# A nanobody interface with the methyltransferase RlmH

The starting design was a nanobody modelled against RlmH, the 23S rRNA (pseudouridine(1915)-N(3))-methyltransferase from Eubacteriales.

Target sequence: MNYTIYIKEKNLATNIKAAVHEYIKRLSPFCKATVCCAGKKKVAFASSDINILITPDQTGKHTISSEAFARMISDYALGGYSKISYFIGFSPDDLPILSDQTFFVSSMTLSNEICLIAFTEQLYRAYTINNNITYHK

Starting nanobody: QVQLVESGGGLVQAGGSLRLSCVVSGSSFELSKMGWYRQAPGKQRELVAAINADGNTQYVDSVKGRFTISKDNAKKTVYLQMNSLKPEDTADYFCNLKRLYGSRGNVWGQGTQVTVSS

Predicted complex (target, then binder):
């Protein structure tokens, strides 16, 4: 599985970058994950099989469990999808194509950089669940 | 198994209107991204309009303001309302469903012909 995670920021703060890098490193036995800063300038988005918006769910109705997210990751792989793009801090109008679905990472508002850390941690957690690695409680 | 059945095509004069329907059977319709594509003779199939599970829509520039995509979850049906039709809208119109789970791929209908006379 190849993940590209676009964040609508020009740059990442040093401590955010370090935290995200740790989870990307832990993911490397299972998948390839790349983070791309896509600030205010037009960025060429790589082609992908699945395009997912990542946003807080302000209604609280659509947030999913870590177990449900782990099943989603497994179902994409079993379906034969291999390239997934995630978009943090983007509106639907910012994308050249319509997203396939939205992942609601929290019922509370998060900054883009905190959302990135939370999402990369949840992505790692999903792989620990799917591979029976002690991490998820 | 997922099947798509289009209807509502036909012959219409320029400036007229048509409503295309696509009925879906055997799938999780509400969670799918769906769209209408068209293919004129000798040309490649192109996106006309799309709607995702969140209700967000996308249109090709040439149909913006004239065409409207919508869906009815209870009827498992996607619609394309086509207003102010032009001869250049003449094509076969195809419904598409993108599978997010199960088997990878797009499911296509057999198409419905739209012909716009001047």
């Amino acid at each position: 599985m190849n993940y590209t995670i676009y964040i609508k920021e020009k740059n990442l703060a040093t401590n955010i970058k370090a935290a995200v890098h740790e989870y990307i490193k832990r993911l490397s036995p299972f998948c390839k994950a790349t983070v791309c800063c896509a600030g205010k300038k037009k960025v060429a988005f790589a082609s992908s099989d699945i395009n997912i918006l990542i946003t807080p769910d302000q209604t609280g109705k659509h947030t999913i469990s870590s177990e449900a997210f782990a099943r989603m990751i497994s179902d994409y792989a079993l379906g034969g999808y291999s390239k997934i793009s995630y978009f943090i801090g983007f509106s639907p109008d910012d994308l050249p194509i319509l997203s396939d679905q939205t992942f609601f990472v929290s019922s509370m508002t998060l900054s883009n950089e905190i959302c990135l850390i939370a999402f990369t941690e949840q992505l790692y957690r999903a792989y620990t669940i799917n591979n029976n690695i002690t991490y998820h409680k | 198994q997922v099947q798509l059945v289009e209807s509502g095509g036909g012959l219409v004069q320029a400036g007229g209107s048509l409503r295309l329907s696509c009925v879906v059977s055997g799938s999780s319709f509400e969670l799918s991204k769906m769209g209408w594509y068209r293919q004129a003779p000798g040309k490649q199939r192109e996106l006309v309009a799309a709607i995702n599970a969140d209700g967000n829509t996308q249109y090709v520039d040439s149909v913006k303001g004239r065409f409207t995509i919508s869906k009815d979850n209870a009827k498992k049906t996607v619609y394309l309302q086509m207003n102010s039709l032009k001869p250049e809208d003449t094509a076969d119109y195809f419904c598409n469903l993108k599978r997010l789970y199960g088997s990878r791929g797009n499911v296509w209908g057999q198409g419905t012909q739209v012909t716009v006379s001047s």

Residues are numbered sequentially along each chain, without an antibody scheme. Binder K33 in CDR1 and N52, D54 and Q58 in CDR2 lay along the target segment from P96 to T102. Binder K33 and, from CDR3, K98 both formed salt bridges with target D100. Further along CDR3, Y101 rested against the target helix carrying M72, D75 and Y76, while R104 paired with target D49 and lay against the loop at G80 and Y81.

All structures and outcomes here come from a prediction model, and real binding may differ. Each candidate was built from, and compared with, the best design so far, called the template.

## The Y81 loop and the segment from P96 to T102

The first candidate replaced G with M at position 105 in CDR3, where the backbone had hydrogen-bonded to target Y81. It was predicted to bind more weakly. The methionine only grazed Y81 and the bond was gone, suggesting that a side chain here hindered the backbone's approach.

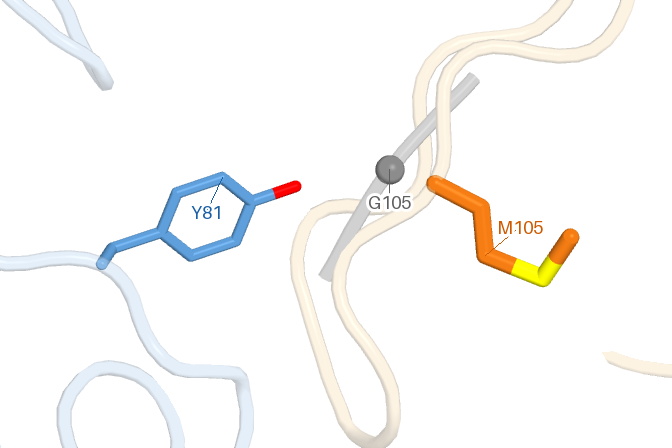
G to M at position 105 beside target Y81, with the old residue gray, the new one orange and the target blue. Dashes in these pictures mark polar contacts in a single prediction; the text counts only contacts that most of the models share.

Next came D to Q at position 54 in CDR2, where the aspartate had touched and hydrogen-bonded to target T102. Predicted affinity was higher, and this became the template. The new residue contacted and hydrogen-bonded to target H62, Q101 and T102, probably helped by its longer reach. Binder N52 and N56 gained bonds to target T102, and the binder's L31 backbone to target Q101, although CDR3 gave up some packing.

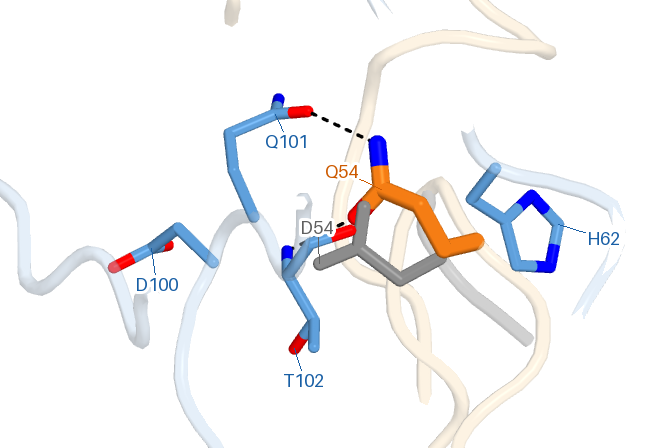
D to Q at position 54 near target H62, Q101 and T102, with the old binder overlaid on the new pose.

K to V at position 33 replaced the lysine that paired with target D100 and bonded to the backbone of target L98. The candidate came out behind in the prediction. Valine still touched both residues but could make neither polar interaction, the likely cause of the loss.

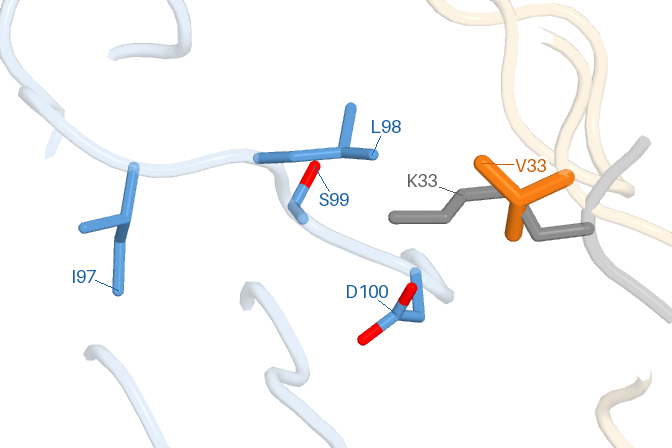
K to V at position 33 beside target L98 and D100.

N to L at position 52 changed a residue that lay against target L98 and hydrogen-bonded to S99 and T102. Predicted affinity was far lower, and the model could not place the binder reliably. Leucine is similar in size but lacks the amide, so those hydrogen bonds were probably important.

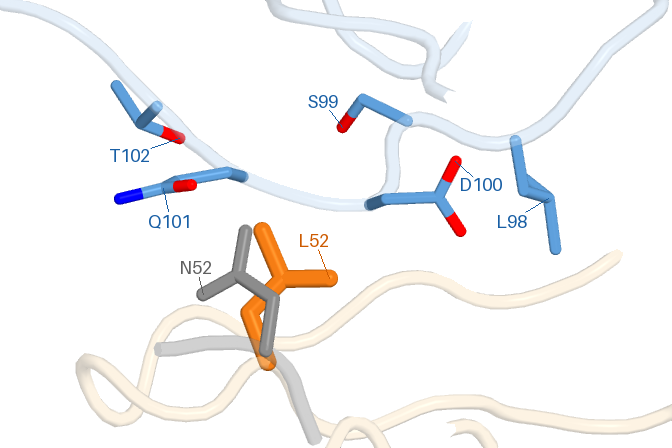
N to L at position 52 among target L98, S99 and T102.

In CDR3, G to D at position 102 added a side chain where glycine had skimmed target L78, G79 and G80. The candidate was predicted to bind more weakly. The new residue's backbone bonded to target Y81, but binder L31 and Q54 lost their bonds to target Q101. A shift in the binder's seating may have outweighed the local gain.

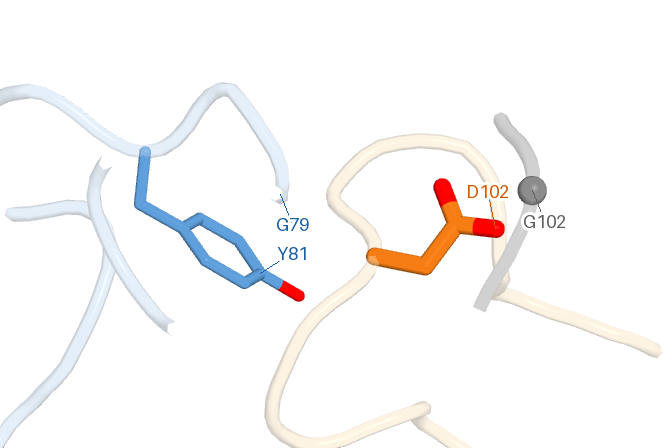
G to D at position 102 near target G79 and Y81, with the old binder overlaid on the new pose.

Q to S at position 54 shortened the residue spanning target H62, Q101 and T102. It came out behind in the prediction. Serine held only T102, and binder K33 lost its salt bridge to target D100. Like the original aspartate, serine was apparently too short to span the site.

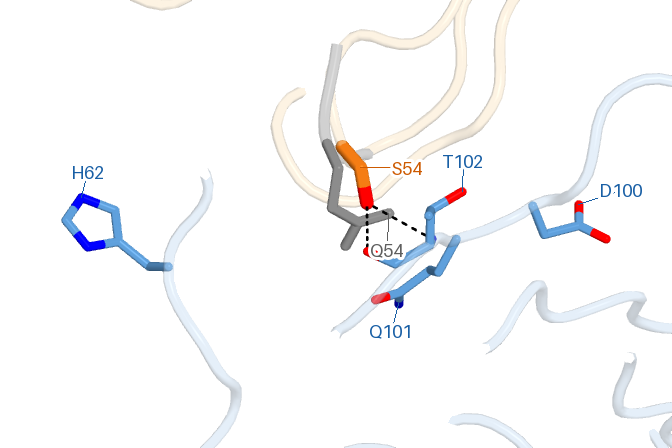
Q to S at position 54 beside target H62, Q101 and T102.

## CDR3 between target D49 and the helix

One candidate combined K to E at position 98 with L to V at position 100. In the template, the lysine paired with target D100 and bonded to the backbone of D49, while the leucine leaned on target Y76. Predicted affinity was far lower, with no dependable placement of the binder. Repulsion between glutamate and the target's aspartates is plausible, but neither replacement was tested alone.

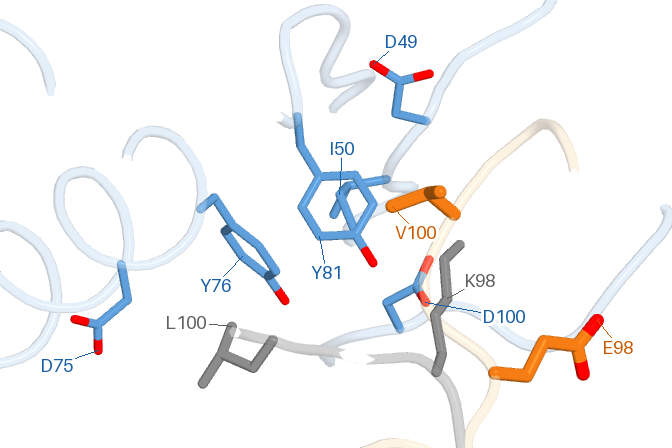
K to E at position 98 and L to V at position 100, overlaid on the template's pose near target D49, Y76 and D100.

G to Y at position 102 put a large ring where glycine had lightly brushed target L78 to G80. Predicted affinity was essentially unchanged, and the template was kept. Tyrosine hardly met the target, which suggests that bulk alone had not caused the earlier loss with aspartate.

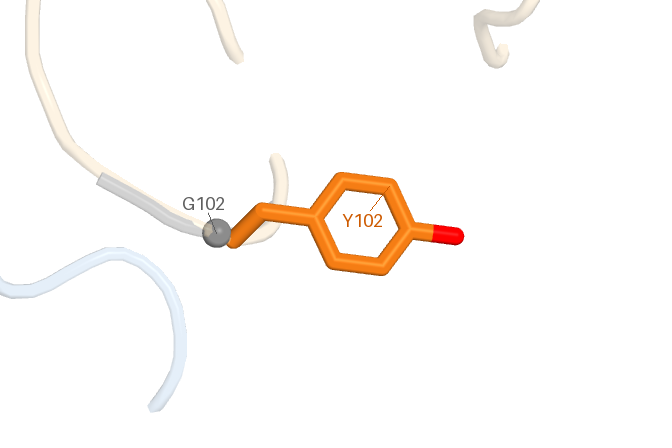
G to Y at position 102, with no target residue near enough to be drawn.

R to F at position 99 came together with L to D at position 100. The arginine's backbone had bonded to target Y81, and the leucine had touched target Y76. The candidate came out far behind in the prediction, and its pose was too uncertain to read. An aspartate near target D75 may have been repelled, though the phenylalanine could also have been responsible.

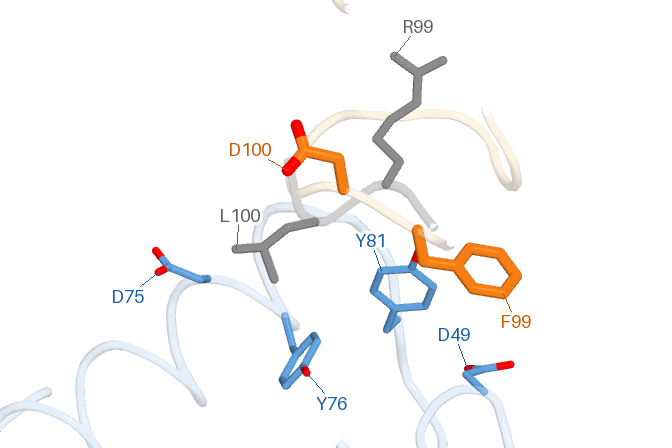
R to F at position 99 and L to D at position 100, overlaid on the template's pose near target D75, Y76 and Y81.

## Around target L98 and Q101

Q to Y at position 58 in CDR2 replaced a residue that touched target L98 and hydrogen-bonded to its backbone. Predicted affinity was lower. Tyrosine kept the contact without the bond, so packing alone seemed a poor substitute.

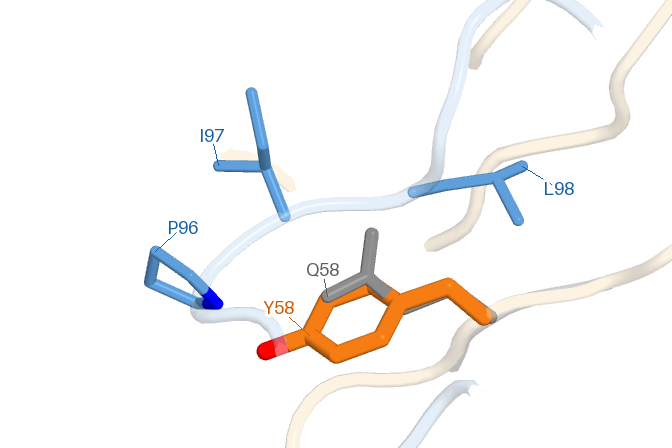
Q to Y at position 58 beside target P96, I97 and L98.

I to V at position 51 trimmed a CDR2 residue in marginal contact with target L98. The candidate came out level in the prediction and was not carried forward. Valine was equally peripheral, consistent with a minor role at the interface.

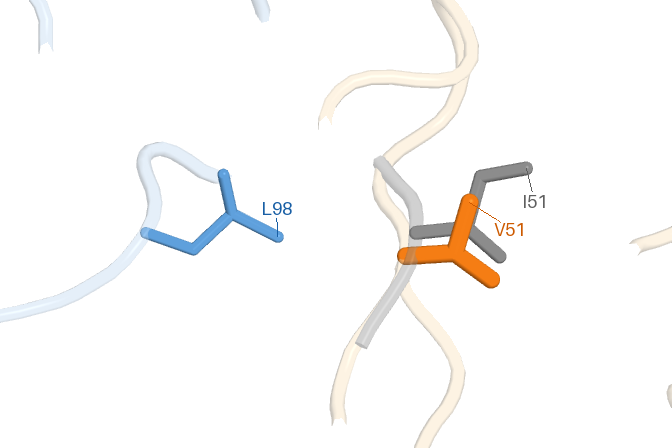
I to V at position 51 near target L98.

A to D at position 50 in CDR2 was paired with R to L at position 99. The alanine had just reached target L98, and the arginine's backbone had bonded to target Y81. The candidate was predicted to bind far more weakly, and no trustworthy pose emerged. A charge beside the hydrophobic L98 could have been costly, as could losing the arginine, but the effects could not be separated.

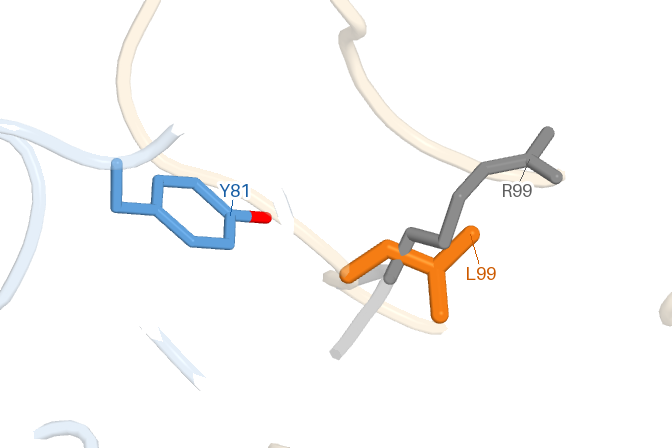
R to L at position 99, overlaid on the template's pose near target Y81.

A to T at position 53 enlarged a CDR2 residue at the fringe of target D100 and Q101. Predicted affinity was far lower. Threonine pressed against Q101, while binder L31 and Q54 lost their bonds to it and Q54 lost its packing against target H62. The branched side chain may have crowded this network.

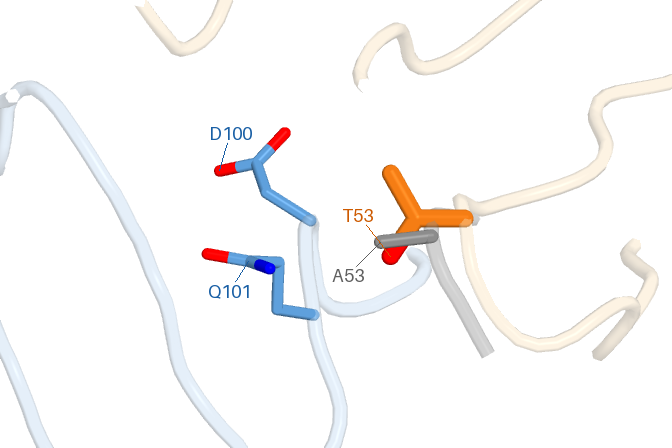
A to T at position 53 beside target D100 and Q101.

In CDR1, L to Y at position 31 was combined with K to V at position 33. The leucine's backbone had bonded to target Q101, and the lysine had held target L98 and D100. The candidate came out behind in the prediction. Tyrosine found no lasting contact, and valine merely touched D100. The valine had already been unfavorable alone, so the tyrosine's share was unclear.

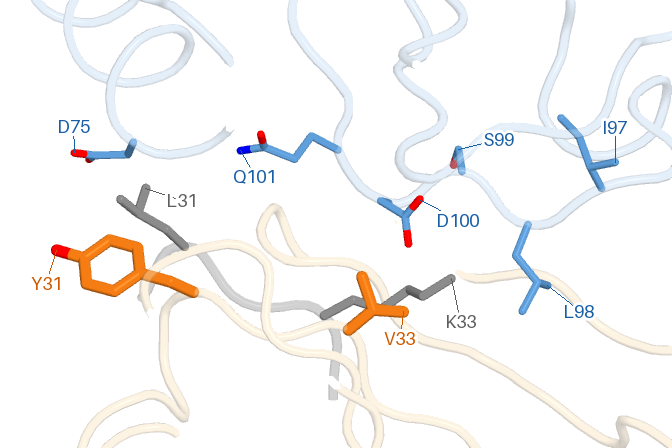
L to Y at position 31 and K to V at position 33 near target L98, D100 and Q101.

A to M at position 53 put a long, flexible chain where alanine had scarcely met target D100 and Q101. The candidate was predicted to bind more weakly. Methionine lay against Q101, and again binder L31 lost its bond and Q54 its packing against target H62. Both larger residues seemed to disturb their neighbors, with methionine's flexibility perhaps softening the penalty.

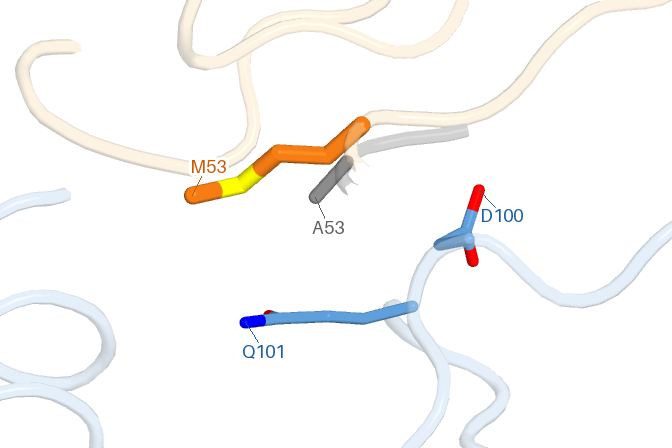
A to M at position 53 beside target D100 and Q101.

## The D75 helix and the I97–L98 patch

A to L at position 50 came with L to R at position 100. The alanine had made only glancing contact with target L98, and the leucine had rested on target Y76. The candidate was predicted to bind more tightly and became the template. Binder L50 covered target I97 and L98, while binder R100 lay along target M72, D75 and Y76 and formed a salt bridge with D75. Both hydrophobic packing and charge pairing could have helped, and neither was isolated.

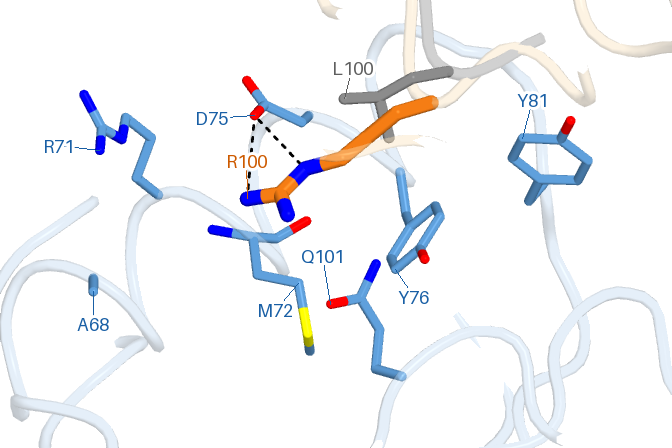
L to R at position 100 beside target M72, D75 and Y76.

S to T at position 103 in CDR3 added a methyl group to a residue that grazed target G79. Predicted affinity was about the same, and the serine stayed. Threonine made equally faint contact, probably leaving little to gain or lose.

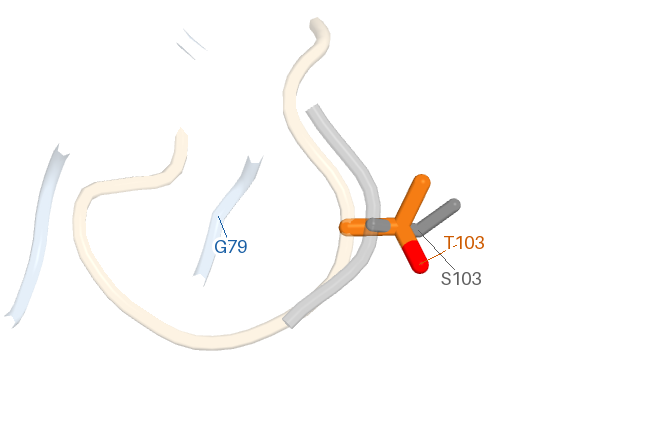
S to T at position 103 near target G79.

Y to I at position 101 replaced a CDR3 ring that by now leaned only on target D75. The candidate came out ahead in the prediction and was kept. Isoleucine touched the same residue, so the contacts did not explain the gain.

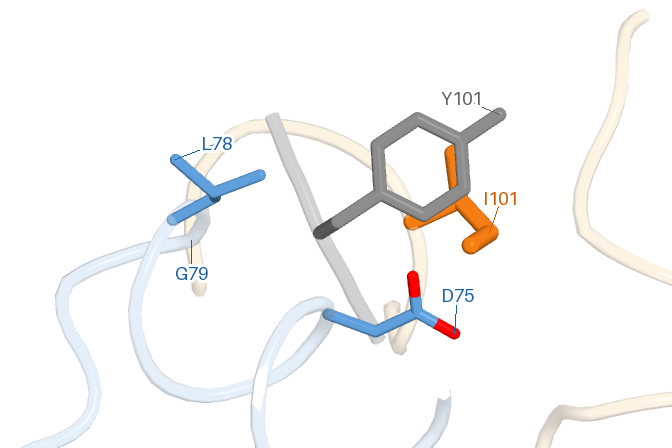
Y to I at position 101 near target D75, L78 and G79.

## The whole interface

The best design carried A to L at position 50, D to Q at position 54, L to R at position 100 and Y to I at position 101. It was predicted to bind far more tightly than the starting nanobody, with a confidently modelled interface.

Final sequence: QVQLVESGGGLVQAGGSLRLSCVVSGSSFELSKMGWYRQAPGKQRELVALINAQGNTQYVDSVKGRFTISKDNAKKTVYLQMNSLKPEDTADYFCNLKRRIGSRGNVWGQGTQVTVSS

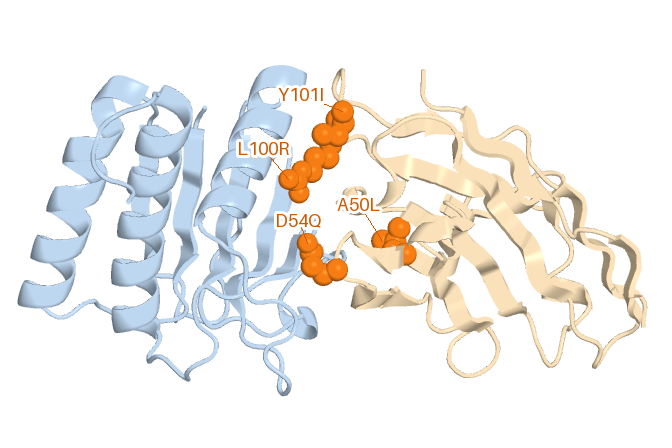
The final complex, with the target pale blue, the binder pale orange and the side chains that differ from the start as orange spheres.

The predictions favored polar side chains along the target segment from L98 to T102: binder N52 and Q58 for hydrogen bonds, and Q54 for the reach to target H62 and Q101. They also favored designs with positive charges facing the target's aspartates, namely binder K33 and K98 at D100, R104 at D49 and R100 at D75. That arginine at 100 was favored jointly with a hydrophobic L50 over target I97 and L98, and isoleucine was preferred to tyrosine at binder position 101.

In the binder, the predictions argued against enlarging A53 or G105, exchanging K33, N52 or Q58 for mainly hydrophobic residues, and shortening Q54. Every candidate that added an acidic residue, at binder position 50, 98, 100 or 102, had lower predicted affinity, although only the one at 102 was tested alone.